A small protein that is to grip this site on YtrA, an HTH-type transcriptional repressor from Planctomycetia, has to cope with two kinds of surface at once. Small nonpolar side chains and glycines sit among long, positively charged arginines and a few polar groups, so covering the greasy parts also takes water away from groups that would rather keep it.

The target sequence was: MLLLGLSPGDDRAIYAQIADRVRFAVAAGAPKPGELVPSVRELARQLVVNPNTVARAYRELQAEGVLEAVRGTGLAVTALAPDRCRSSRRDHVRSRLRAAIAEARASGLDPSEIELILREEWDATNGEPTGSAASREGRR

The starting design, a minibinder of 91 residues, was: SNYREFFEGLDADAAYELIYVNALEIYDEVGHLVDDDDFFNALDEVMQAVDGRIDAADEAGDPERIAELGEEAMEMFLEKVAEARERFANQ

Computed backbone of the complex, before any changes:
């Protein structure tokens, strides 16, 4: 199920937001090439949006080569979609990081402090030190 | 065109989805020759014209009527797309 919600300050049309969520899902590896995305009406029900809005989102993904119509069946993820969606995801993440770093520098943090904060946040997001300790404990 | 055959035996959900899939297949062929808003407005108008009617046919257990409505939707859509192409060509 694709998670879609209105982001604070996101003024883009709803169909563009839907397309971005699909790109992120494909970049993350589900759905895979050859797999169908949800039907237009099914996704519209899940997101509580007009089916035409989903159709517009799927059209945008079609135009950039992420989806292709399979006659009488639905829309499938293309072979090239993962690479295309990863590039889009990477650029989005890079832009967010650049903005955050700029704000940190404007607040007076030097590069060493920024690097430390990034490493600390990376470790907190990727897991608990107790998870690693539990693995070593389990071997005994 | 032979759209009637594609809609044979479908329930309402499948019929609506087939209209959308067929429309997006048509977009692959002609989307560079129409304005996007005109294309999707045409699709919305067509879906509004059959909305509720396909559902009612399904509730009545009438797959022949569903197929008639699906064909009508596709013929109507093709006409509206042809009109949108003329508008695009005149810009």

The binder faced the target mainly with its second and third helices. All structures here were computed, and every shift in binding was a prediction, with nothing measured. Each mutant was made from the best design so far and compared with it.

With Y20K/D28E, the binder was expected to bind far less tightly. Both changes lay in its second helix, where Y20 had rested against the target's V40, P51 and A55, and D28 had only grazed the target's Q62. The mutant could not be placed reliably on the target, so there were no new contacts to read. Swapping an aromatic ring for a positive charge over a nonpolar patch seemed the likelier cause, though the pair did not separate the two changes. Neither was kept.

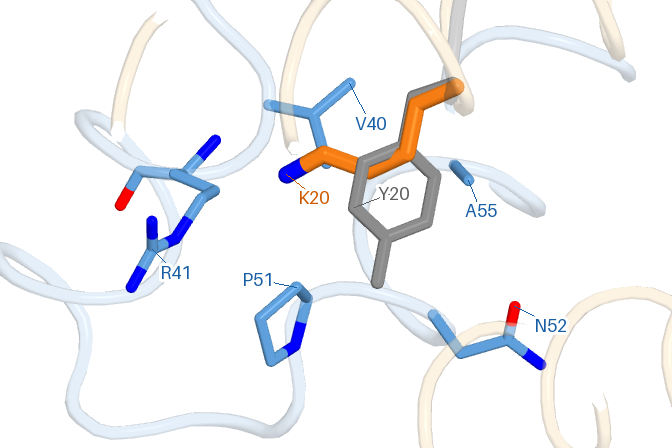
Y20K is laid onto the earlier design's pose, with the old side chain in gray, the new one in orange, and target residues V40, R41, P51, N52 and A55 in blue. In every panel, a dashed line is a polar contact in that particular model; the discussion ignores those that don't recur across predictions.

Y20V alone was likely detrimental to binding, relative to the starting design. Again no trustworthy arrangement of the complex emerged. Valine is nonpolar, like the target's V40, P51 and A55, but much shorter than tyrosine, so the loss suggested that this patch needed a side chain with reach and breadth as well as a greasy surface.

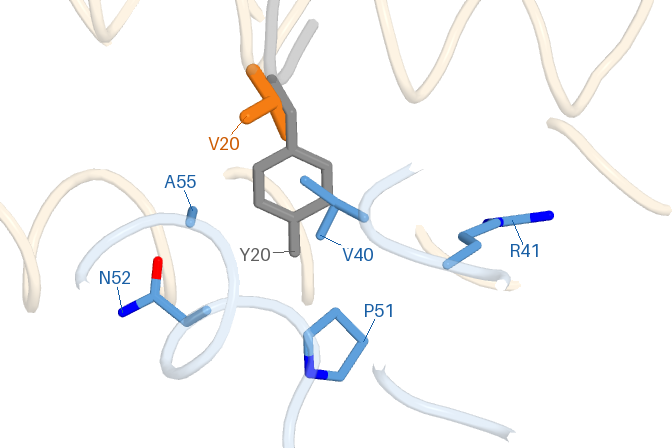
Y20V is shown with target residues V40, R41, P51, N52 and A55.

The prediction for L24T suggested poorer binding to the target. One turn along from Y20, the binder's L24 had lain against the target's R59 and L75, with a backbone hydrogen bond to the target's Q62. Where the threonine would sit was uncertain, as the mutant had no dependable pose. It is shorter, more polar and less comfortable in a helix than leucine, any of which could have contributed.

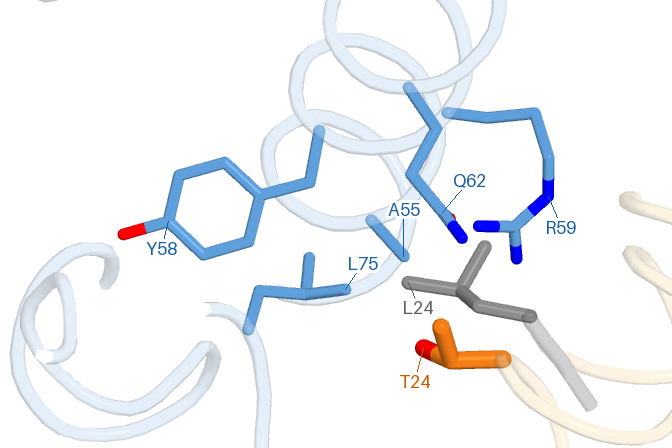
L24T is shown with target residues A55, Y58, R59, Q62 and L75.

The Y16E/N41Q mutant was predicted to bind about as strongly as the starting design. In the binder's second helix, Y16 had leaned on the target's R41, and glutamate kept that contact while adding a salt bridge. Binder position 41, in the third helix, made no lasting contact with either side chain. The new charge pair brought no evident net gain, perhaps because an exposed salt bridge must compete with water, and the changes were not carried forward.

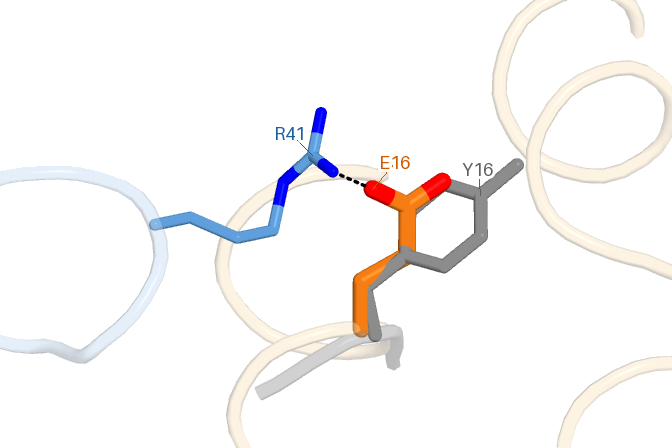
Y16E is shown with the target's R41.

With E17P, the binder was expected to hold the target far less tightly. Its E17 had sat against the target's S39 and V40 and made a hydrogen bond to the backbone of V40. Proline cannot offer that bond, and because it lacks an amide hydrogen it would probably also disturb the second helix. The mutant gave no reliable complex in which to tell these effects apart.

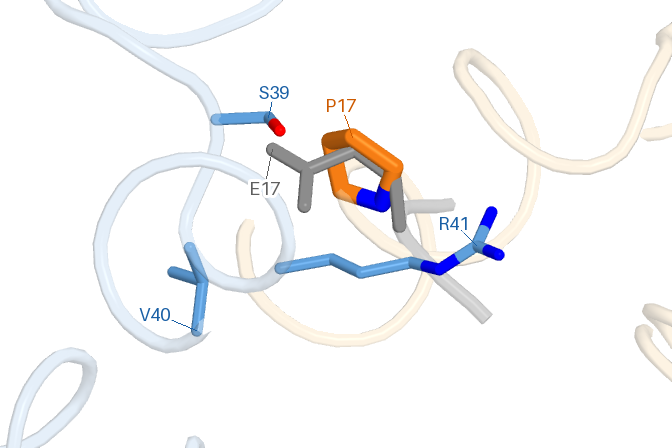
E17P is shown with target residues S39, V40 and R41.

E25D was likely neutral for binding, relative to the starting design. The glutamate, further along the second helix, had lain against the target's R71, whereas the shorter aspartate only brushed the target's A69. Elsewhere the binder's D13 lost its salt bridge to the target's R41, and its E17 stopped packing against the target's V40. These contacts apparently counted for little here, and E25 stayed.

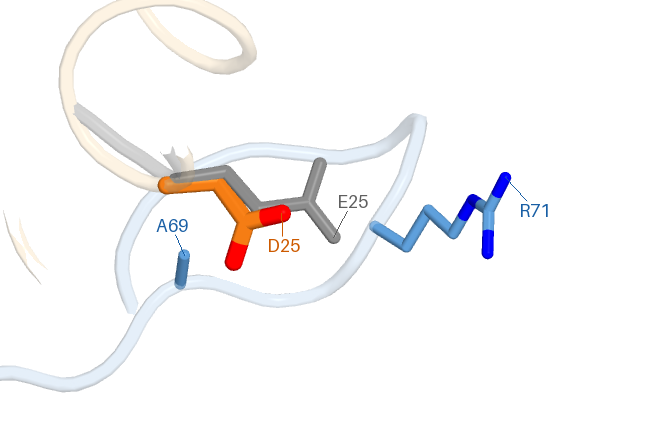
E25D is shown with target residues A69 and R71.

Modelling Y16F suggested essentially unchanged binding. Phenylalanine lay against the target's R41 as tyrosine had, which implied that the hydroxyl was dispensable. The binder's D55 picked up a salt bridge to the same arginine, while its E17 lost its packing against the target's V40. The starting design remained the best design so far.

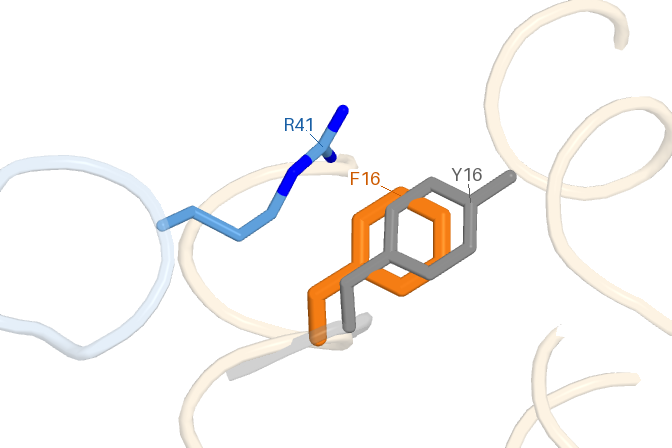
Y16F is shown with the target's R41.

The V21H mutant was predicted to bind less strongly than the starting design. In the second helix, V21 had fitted against the target's G74. A glycine lets a partner come right up to the backbone, and a larger, more polar histidine may not have suited so close an approach. That remained an inference, since the mutant's position on the target was unresolved.

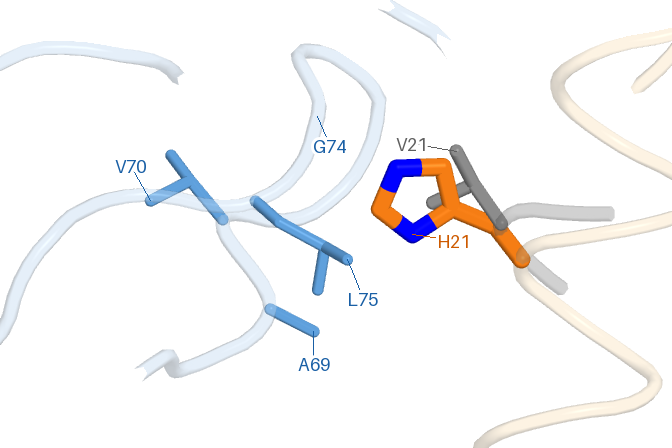
V21H is shown with target residues A69, V70, G74 and L75.

With D36E, the binder was expected to bind more tightly. The aspartate, in the third helix, had formed a salt bridge with the target's R59, and the glutamate paired with both R56 and R59. An extra methylene presumably gave the same charge enough reach to serve both arginines. The D55 salt bridge appeared and the E17 packing on the target's V40 lapsed, but both shifts had also accompanied the neutral Y16F, which pointed to the local effect. D36E was carried forward.

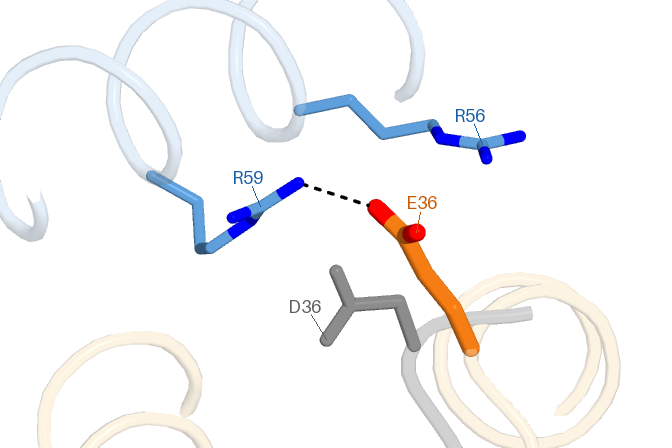
D36E is shown with target residues R56 and R59.

E17D was likely detrimental to binding, relative to the design carrying D36E. Glutamate had touched the target's S39 and hydrogen-bonded to the backbone of its V40. Aspartate stayed against S39 and bonded to that residue instead. With the charge unchanged, the loss probably came down to length, the shorter side chain no longer reaching a well-placed backbone partner.

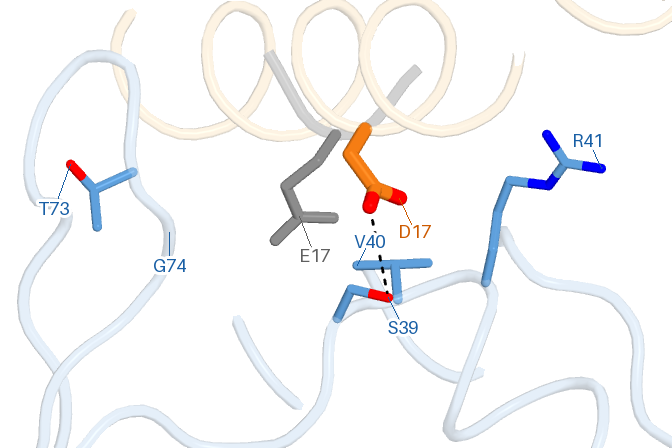
E17D is shown with target residues S39, V40, R41, T73 and G74.

The calculation for Y20V/L24I suggested poorer binding. Valine at binder position 20 still met the target's V40 and A55 but missed P51, which tyrosine had covered, while isoleucine lay against the target's R59 as leucine had. New contacts arose from the binder's Y16, D44 and D51 to the target's P51, N52 and R41, respectively, without making up the difference. The result agreed with that for Y20V alone, although a cost from L24I could not be excluded.

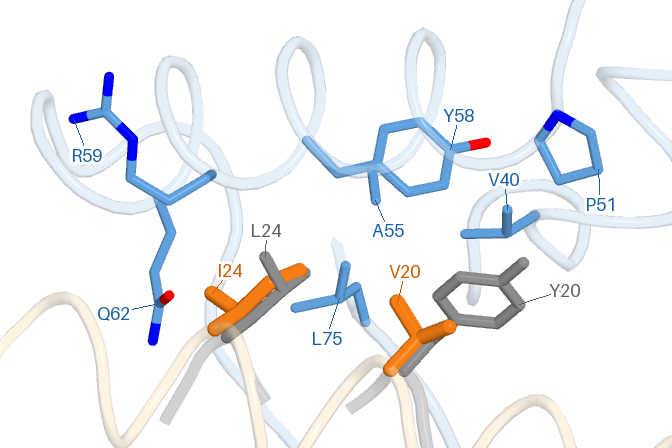
Y20V/L24I is shown with target residues V40, P51, A55, Y58, R59, Q62 and L75.

The D28Q mutant was predicted to bind more strongly than the best design so far. In that design, D28 of the second helix had no persistent contact with the target. Glutamine lay against the target's Q62 and formed a hydrogen bond with it. A longer, neutral amide that can both donate and accept such bonds plausibly made a better partner for another glutamine. D28Q was kept alongside D36E.

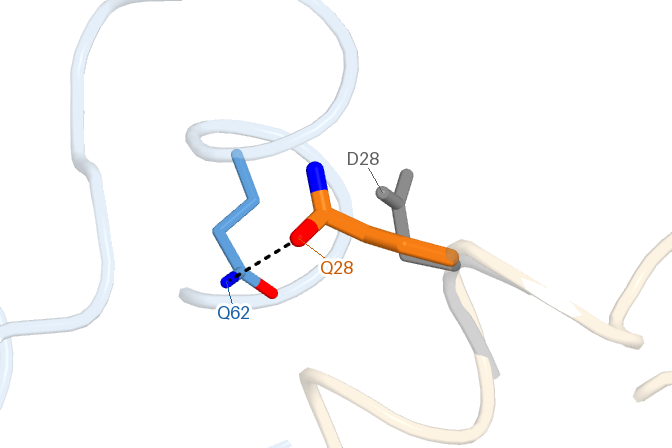
D28Q is shown with the target's Q62.

With Y20Q/Y27T, the binder was expected to bind far less tightly. Glutamine at position 20 retained the contact with the target's V40 but gave up P51 and A55. Threonine at position 27, also in the second helix, still touched the target's R59, though it has much less surface to offer than tyrosine. Uncovering the nonpolar patch fitted the earlier results at position 20, but the loss of either ring could have contributed.

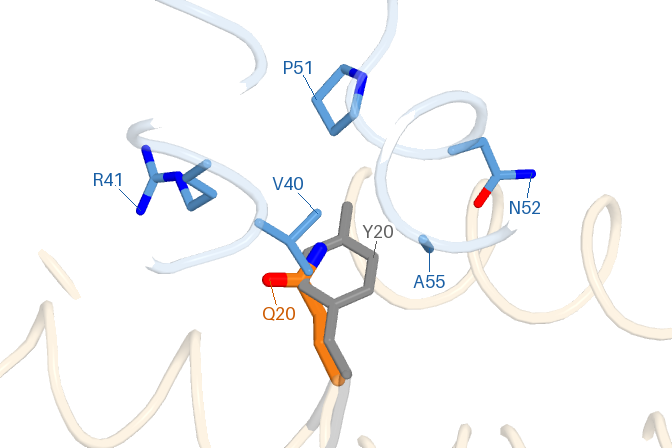
Y20Q is shown with target residues V40, R41, P51, N52 and A55.

Y16I/D44G was likely beneficial for binding, relative to the best design so far. Isoleucine took over the tyrosine's contact with the target's R41. In the third helix, D44 had skimmed the target's N50 and N52, and glycine skimmed only N52. The binder's E36 now lay against the target's R56 and recovered a salt bridge to it that was absent from the preceding design's model. The contacts at the changed positions did not explain the gain, and neither change could be credited alone. Both were carried forward.

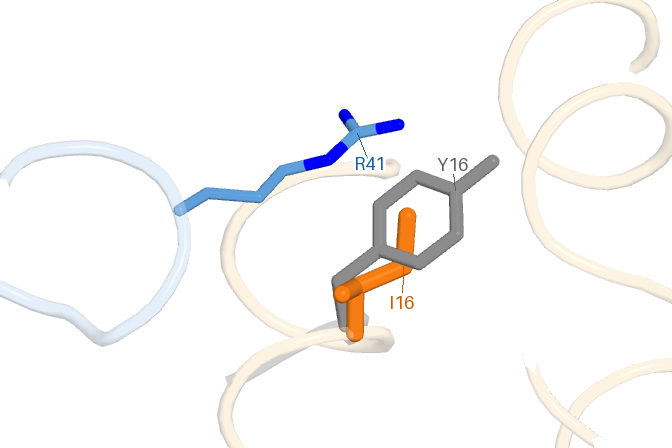
Y16I is shown with the target's R41.

Modelling I16L/D37L suggested much poorer binding. Leucine at position 16 stayed against the target's R41. At position 37, in the third helix, aspartate had made a salt bridge with the target's R56, which leucine scarcely reached, and the neighbouring binder residue E36 lost both its packing and its salt bridge with that arginine. Leaving R56 without its acidic partners was the more plausible cause, although the changes were not tested apart.

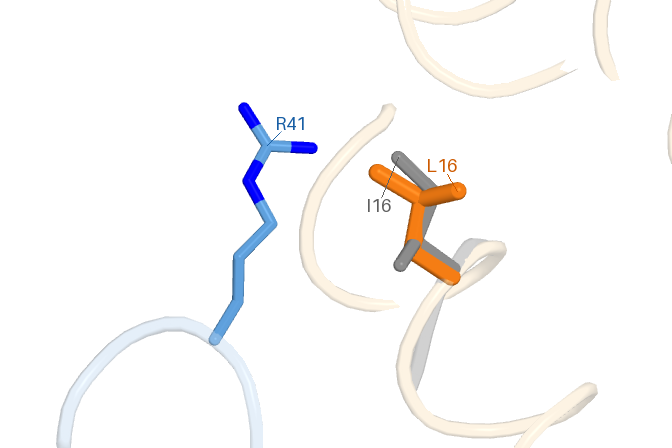
I16L is shown with the target's R41.

The L24E mutant was predicted to bind far less strongly than the best design so far. Leucine had nestled against the target's Y58 and R59, whereas glutamate lay against R59 and Q62 and made no salt bridge to the arginine. The binder's V21 and E25 lost their packing on the target's G74 and A69, and its Q28 lost the hydrogen bond to Q62. A new salt bridge from the binder's D51 to the target's R41 did not compensate. Position 24 probably faced the hydrocarbon stem of R59, where a carboxylate would shed water for little return.

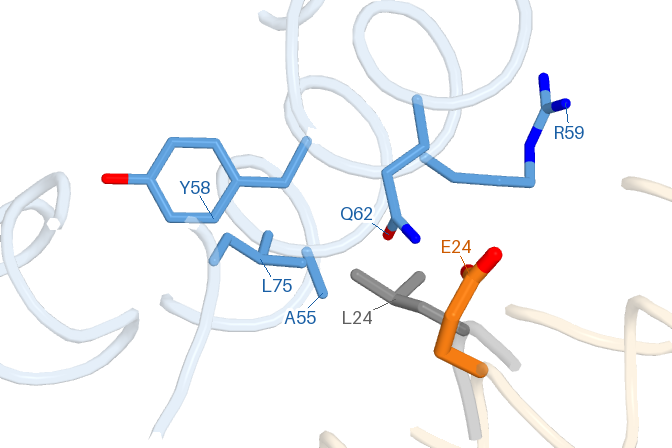
L24E is shown with target residues A55, Y58, R59, Q62 and L75.

The best design overall carried Y16I/D28Q/D36E/D44G. It was predicted to bind far better than the start, and its interface was modelled with confidence.

Its sequence was: SNYREFFEGLDADAAIELIYVNALEIYQEVGHLVDEDDFFNALGEVMQAVDGRIDAADEAGDPERIAELGEEAMEMFLEKVAEARERFANQ

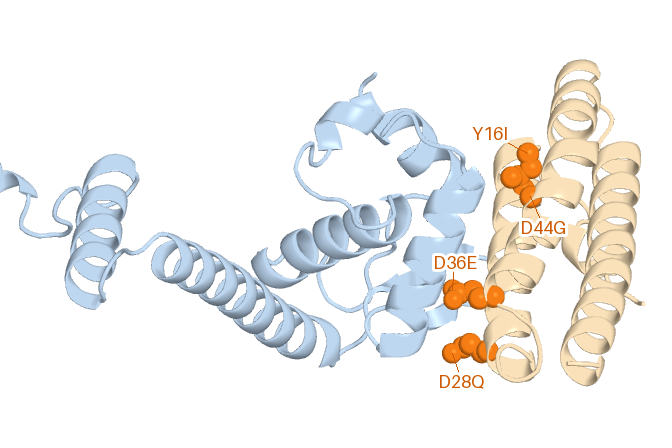
The whole final complex is shown with the target in pale blue, the binder in pale orange, and the side chains that differ from the start as orange spheres.

The predictions favored a nonpolar centre on the binder's second helix: a broad tyrosine at position 20 across the target's V40, P51 and A55, a compact valine at 21 against its G74, and leucine at 24 against its Y58 and R59. The binder's Y27 also lay on R59, and its F40 on the target's A55, R56 and R59, though Y27 was never changed alone and F40 was never changed.

Around that centre they favored polar side chains long enough to reach their partners: glutamate at 17 for the backbone of the target's V40, glutamine at 28 for its Q62, and glutamate at 36, probably together with aspartate at 37, for its R56 and R59. Binder positions 16 and 25 appeared more forgiving. The predictions argued against smaller or charged residues at 20, polar ones at 21 and 24, proline or a shortened acid at 17, and probably any loss of the acids facing the target's R56. A nearby arginine was not, on its own, a reason to add a negative charge.